# A minibinder against a leucine-rich repeat protein from Alistipes

The binder covered a patch near the N-terminus of its target, a leucine-rich repeat domain-containing protein from Alistipes. This surface offered an exposed strand for backbone pairing, flanked by loops bearing aromatic, aliphatic and charged side chains.

Target sequence, possibly a single domain of the protein: MIGCKYYNCSNLQFATFGRNITEIEDNAFYGCTSLRFITLGDCVETIGSYAFYGGTQTNTMKILTACVTLPASIKSIGNYAFRNRNIENVYCKSLIPPSLEGPNVFGNDWYFSGKCQYYVPMSAVDDYKKALYWKDLGDNIVGYDFK

Starting binder, 66 residues: DRAVQELAGIRAIADQYNDLPDNYVVLVSAPAGVLIEASYTEVAPRTFDVRVRAGDERYRFRLELR

Backbone model:
């Protein structure tokens, strides 16, 4: 079992992080399939591998997470951190694309994938479209005015 | 170091995230099939006012993390 502090909390629908947290550890919310909105604190710099991993789903059409909001401070995101959640929207406020530590940070293991929109600062769109693994998201990277 | 309040199956938790001071998380869970919206305000150091809406029902929790 890949355990974490909040492992497999199927009834957990809301999680927010205090202003002093800079690191979300590996597996922290592994298998928390009811988290519909993931908004991190303004100081988070690193997100560990599998931190919000959705696990293996029997209903691959179910959207687990409507929105993920990553703060401007984000620097790196571990592989599988947001995998298998059928995420609708990611808002990444960072002007510098965070390092993705593998090809599977986002998306799903099953055929139904690629519908997620990745909103980034308007001035950073070209940088995100060139960054390793971000570039694979292509036209799903969209400029956004974070105000 | 955890504060918990529960009302009508809605559970609000404030917990220290690892052992560092002021590293906290605020968590809300609800029974299966009950969709919620939640927000929180840190009204004093380590004290959180958590508001939860479940359909037409509204819940308020005051959590104090000691």
């Amino acid at each position: 079992m890949i355990g974490c502090k909040y492992y497999n909390c199927s009834n957990l629908q809301f999680a927010t992080f205090g202003r002093n947290i800079t690191e979300i550890e590996d597996n922290a919310f592994y298998g928390c399939t009811s988290l519909r909105f993931i908004t991190l604190g303004d100081c988070v710099e690193t997100i560990g591998s599998y931190a919000f991993y959705g696990g293996t789903q029997t209903n691959t059409m179910k959207i687990l997470t409507a929105c993920v909001t990553l703060p401007a401070s984000i620097k790196s995101i571990g592989n599988y951190a947001f995998r298998n959640r059928n995420i609708e929207n990611v808002y990444c406020k960072s002007l510098i694309p965070p390092s993705l530590e593998g090809p599977n940070v986002f998306g799903n293991d099953w055929y139904f994938s690629g519908k997620c929109q990745y909103y980034v600062p308007m001035s950073a769109v070209d940088d995100y479209k060139k960054a390793l693994y971000w570039k694979d998201l292509g036209d799903n990277i969209v400029g956004y005015d974070f105000k | 170091d955890r504060a918990v309040q529960e009302l009508a199956g809605i559970r609000a938790i404030a917990d220290q995230y690892n052992d560092l001071p002021d590293n906290y998380v605020v968590l809300v869970s609800a029974p299966a099939g009950v969709l919620i919206e939640a927000s929180y305000t840190e009204v004093a150091p380590r004290t959180f006012d958590v508001r939860v809406r479940a359909g037409d029902e509204r819940y308020r929790f005051r959590l104090e993390l000691r």

In the starting model, the binder's third strand paired with the target's backbone from Q13 to G18. Each trial made one swap in the incumbent, the best design so far, and was compared with it. All structures and effects on binding came from computer modelling, and none was measured.

## 1. I to Y at position 36

Swapping I to Y at position 36 made predicted affinity fall sharply. In a binder loop, I36 had packed against target Q13 and hydrogen-bonded through its backbone to Q13 and R36. The variant had no reliable bound structure, so it is only an inference that the aromatic ring was too bulky.

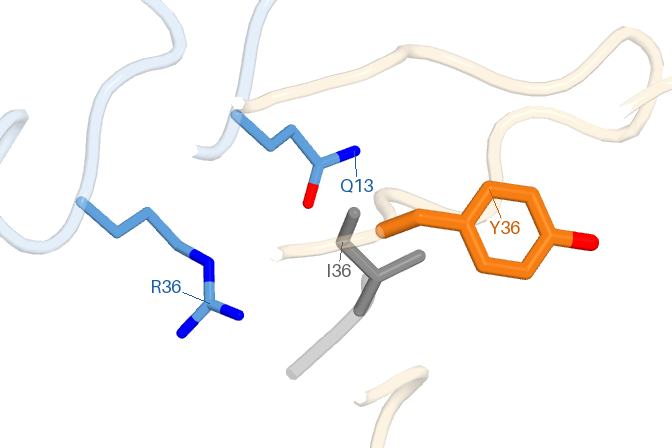
I to Y at position 36, overlaid on the earlier pose near target Q13 and R36, with the old side chain gray, the new one orange and target residues blue. The close-ups each come from a single predicted structure, whose polar contacts are dashed; the discussion ignores those that don't recur across predictions.

## 2. V to A at position 26

V to A at position 26 was predicted to be very harmful. On the binder's third strand, V26 had paired with the backbone of target T16 and packed against that residue. Alanine favors strands less than valine does, which may explain why no convincing complex emerged.

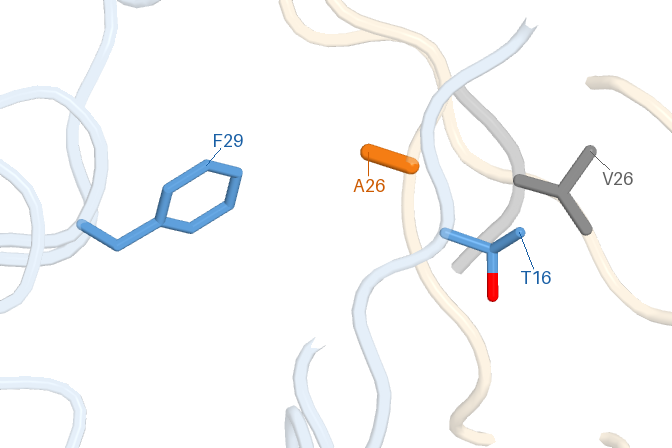
V to A at position 26, with target T16 and F29.

## 3. A to L at position 38

With A to L at position 38, the design was expected to be a much weaker binder. The small A38, on the binder's fourth strand, had rested against target F14. The variant could not be placed with confidence, perhaps because leucine needed more room than the ring allowed.

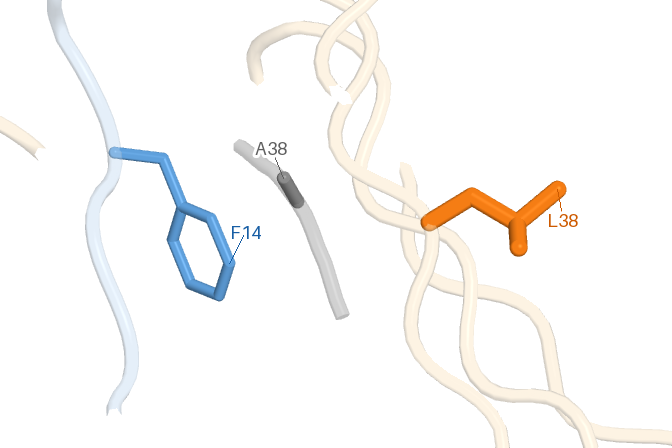
A to L at position 38, overlaid on the earlier pose beside target F14.

## 4. D to E at position 15

D to E at position 15 was predicted to weaken binding greatly. From the binder's second strand, D15 had formed a salt bridge with target K5 and a hydrogen bond with Y6. Glutamate kept the charge, so its extra length may have been the problem, though the pose was too uncertain to tell.

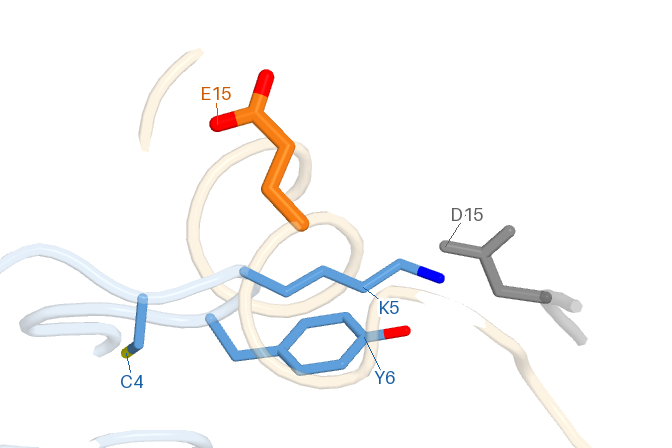
D to E at position 15, overlaid on the earlier pose near target C4, K5 and Y6.

## 5. N to T at position 18

After N to T at position 18, predicted affinity dropped steeply. This binder loop residue had made no lasting contact with the target, and the variant lacked a dependable pose. The contacts did not explain the result.

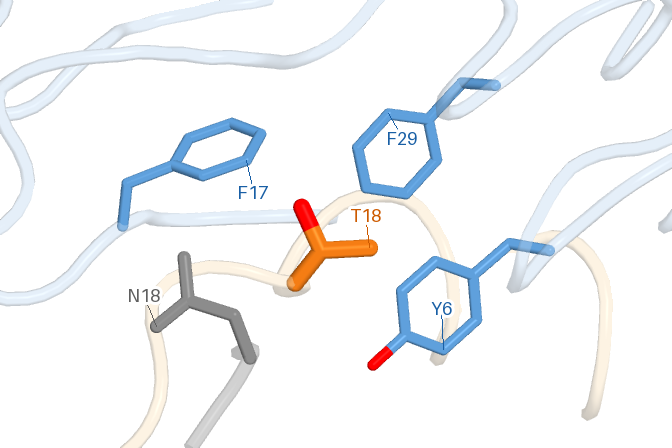
N to T at position 18, overlaid on the earlier pose with target Y6, F17 and F29.

## 6. A to S at position 30

The swap of A to S at position 30 was predicted to be highly harmful. Just past the binder's third strand, A30 had made a backbone hydrogen bond with target N11. Serine could in principle do the same, but no trustworthy complex resulted. Its hydroxyl may have disturbed the loop.

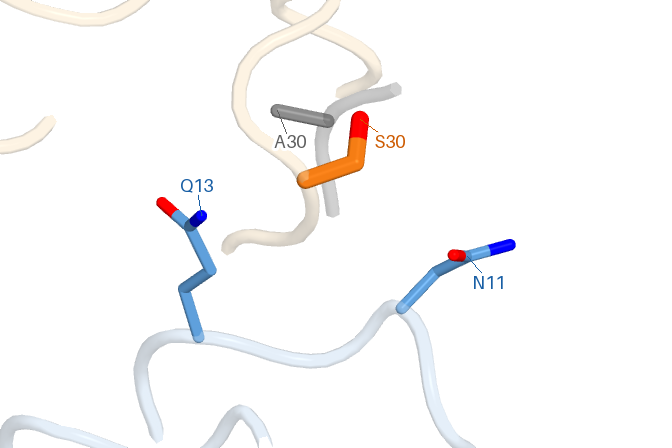
A to S at position 30, with target N11 and Q13.

## 7. L to K at position 35

L to K at position 35 gave what was expected to be a far weaker binder. The binder's loop residue L35 had only grazed target Q13 and R36. A positive charge near that arginine could have been repulsive, but the variant's binding mode remained unresolved.

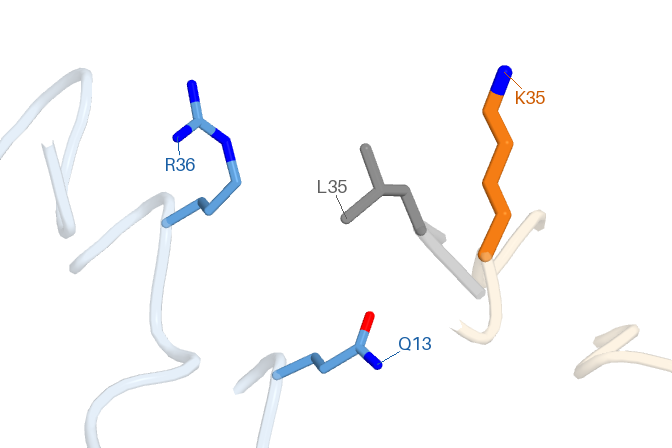
L to K at position 35, with target Q13 and R36.

## 8. L to E at position 20

Predicted affinity rose with L to E at position 20. Neither side chain in this binder loop touched the target consistently, and binder V26 lost its packing on target T16, so the contacts did not account for the gain. Glutamate may simply have suited the solvent better. This variant replaced the starting design as the incumbent.

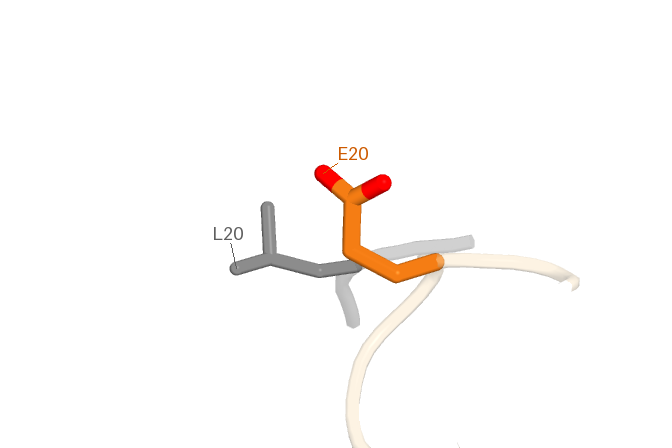
L to E at position 20, with no target residue close enough to draw.

## 9. V to H at position 34

V to H at position 34 was predicted to weaken binding. Both residues hydrogen-bonded to target Q13 through the backbone of this binder loop. With that contact unchanged, the cause was unclear, and the incumbent stayed.

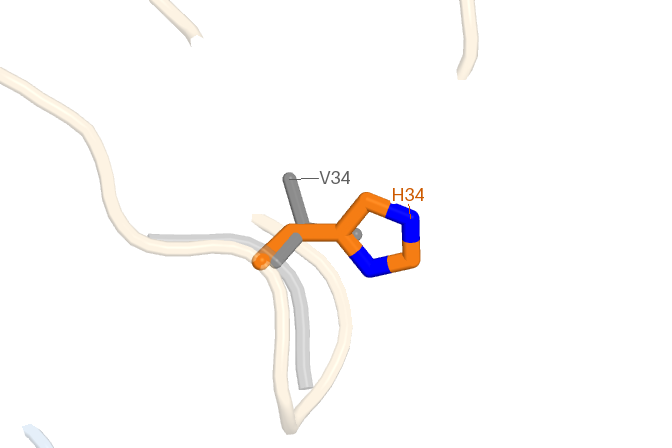
V to H at position 34, with no target residue near enough to show.

## 10. A to S at position 30

A to S at position 30, now alongside binder E20, again made predicted affinity fall sharply. A30 had still been bonded to the backbone of target N11, and serine again left no credible pose. The repeat suggested that this loop tolerated the added hydroxyl poorly.

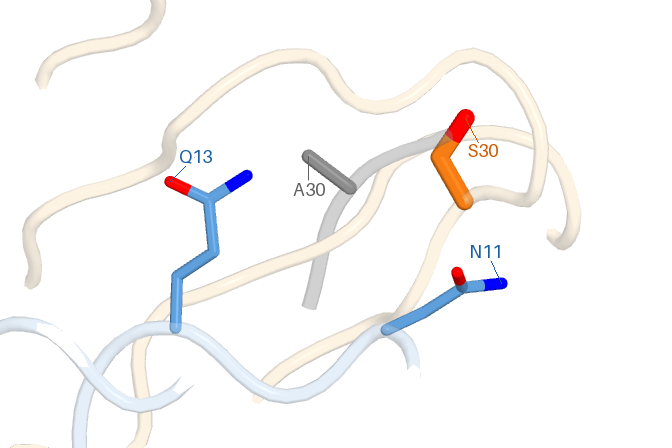
A to S at position 30, overlaid on the earlier pose near target N11 and Q13.

## 11. Y to A at position 40

Y to A at position 40 was predicted to be helpful. On the binder's fourth strand, tyrosine had packed against target T16, whereas alanine packed against F14. Removing the large ring may have let this strand settle closer to the phenylalanine. The swap was carried forward with E20.

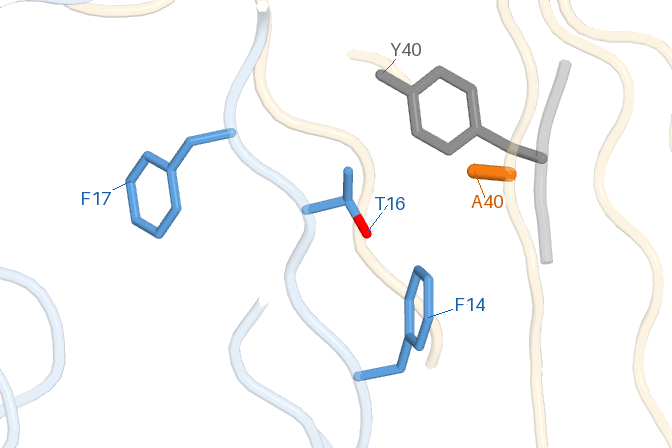
Y to A at position 40, with target F14, T16 and F17.

## 12. L to R at position 27

With L to R at position 27, predicted affinity fell a long way. From the binder's third strand, L27 had nestled among target Y6, L12, A15 and F29. Arginine kept only Y6 and L12, and binder Y17 lost its packing on target F17. A long, charged side chain probably fitted this hydrophobic pocket badly.

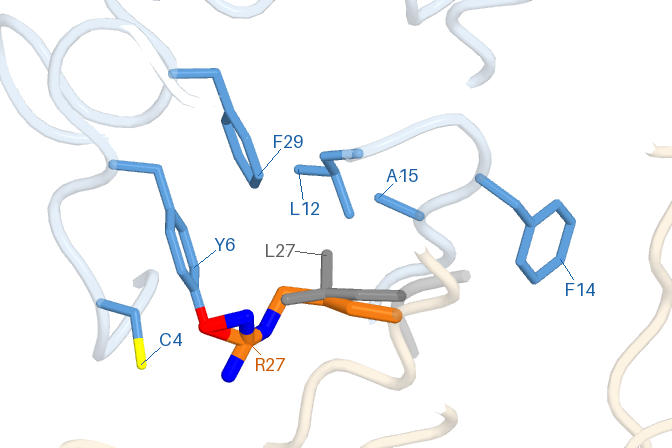
L to R at position 27, with target residues including Y6, L12, A15 and F29.

## 13. L to H at position 27

L to H at position 27 was expected to yield a much weaker binder. Histidine retained leucine's contacts with target Y6, L12 and A15 but, like arginine, missed F29. Its flat, polar ring seemed a poor substitute in a greasy pocket.

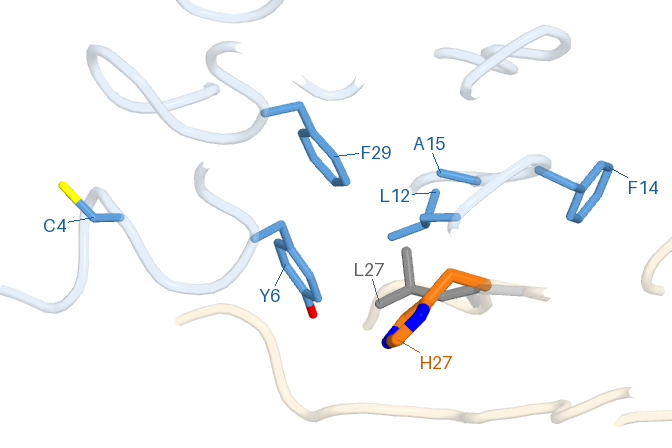
L to H at position 27, with target residues including Y6, L12, A15 and F29.

## 14. I to Q at position 36

I to Q at position 36 was predicted to be harmful. Glutamine lost isoleucine's contacts with target Q13 and R36 and merely brushed F37, while binder V34 also lost its bond to Q13. New hydrogen bonds from binder N18 to target E25 and binder A30 to target Q13 did not make up for this, nor did renewed packing of binder V26 on target T16. Given the tyrosine result too, isoleucine's compact, branched shape probably helped position the loop.

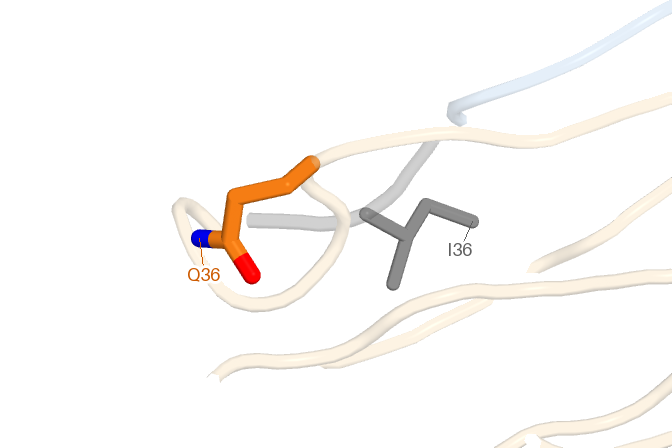
I to Q at position 36, with the old binder overlaid on the new pose and no target residue close enough to draw.

## 15. D to A at position 15

D to A at position 15 was predicted to strengthen binding. In the incumbent, D15 still hydrogen-bonded to target Y6 but no longer formed the salt bridge with K5. Alanine only skimmed Y6, while binder N23 gained packing on target N20 and binder V25 lost packing on Y6. Since the longer glutamate had fared poorly, albeit in the starting design, small size may have mattered more than charge. This variant became the incumbent.

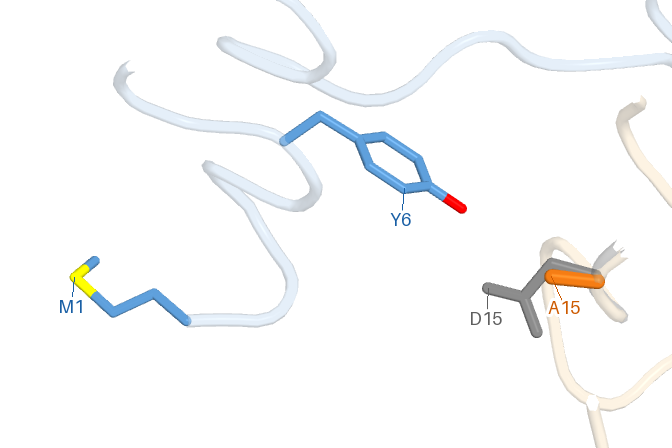
D to A at position 15, with target M1 and Y6.

## 16. L to I at position 27

Predicted affinity fell with L to I at position 27. Isoleucine still packed against target L12, A15 and F29 but lost Y6. It cost less than the polar replacements had, suggesting that the pocket needed both a hydrophobic side chain and leucine's shape. L27 was retained.

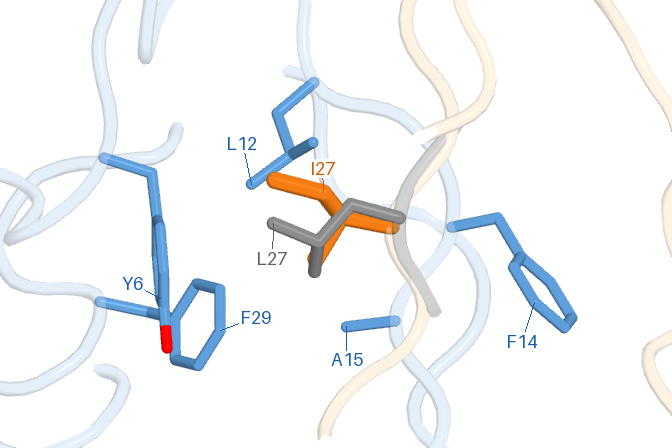
L to I at position 27, with target Y6, L12, F14, A15 and F29.

## The final design

The best design came from trial 15 and combined L to E at position 20, Y to A at position 40 and D to A at position 15. It had a confidently modelled interface and was predicted to bind far more strongly than the starting design.

Final sequence: DRAVQELAGIRAIAAQYNDEPDNYVVLVSAPAGVLIEASATEVAPRTFDVRVRAGDERYRFRLELR

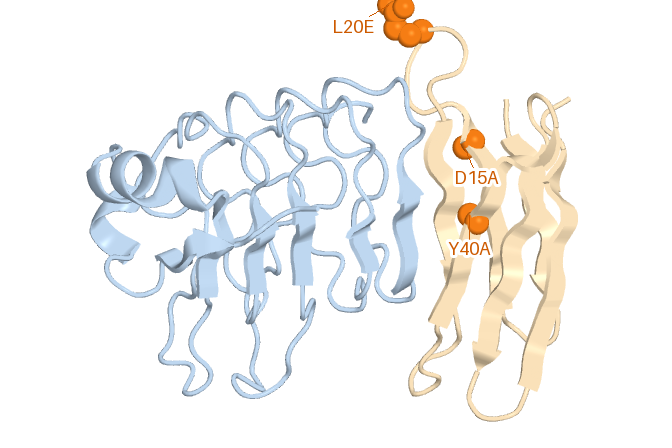
The whole final complex, with the target pale blue, the binder pale orange and the side chains that differ from the start as orange spheres.

## What this target wants from a binder

The predictions favored a binder strand that paired with the target's backbone: Y24 with target G18, V26 with target T16, and V28 with target Q13 and F14. Valine was preferred to alanine at binder position 26. Leucine at 27 best filled the pocket of target Y6, L12, A15 and F29. Binder Y17, never varied, packed on target K5, F17, I21 and I24 and hydrogen-bonded to the backbone of E25.

Near target N11, Q13 and R36, the models favored keeping the binder's nonpolar A30, V34, L35 and I36. They preferred alanine at binder positions 38 and 40, against target F14, and at 15, beside target Y6. Away from direct contact, they favored N18 and E20, for reasons the contacts left open.

The predictions argued against bulk facing target F14, a longer acid at binder position 15, polar or differently branched residues at 27, and polar or aromatic replacements at the tested loop positions from 30 to 36.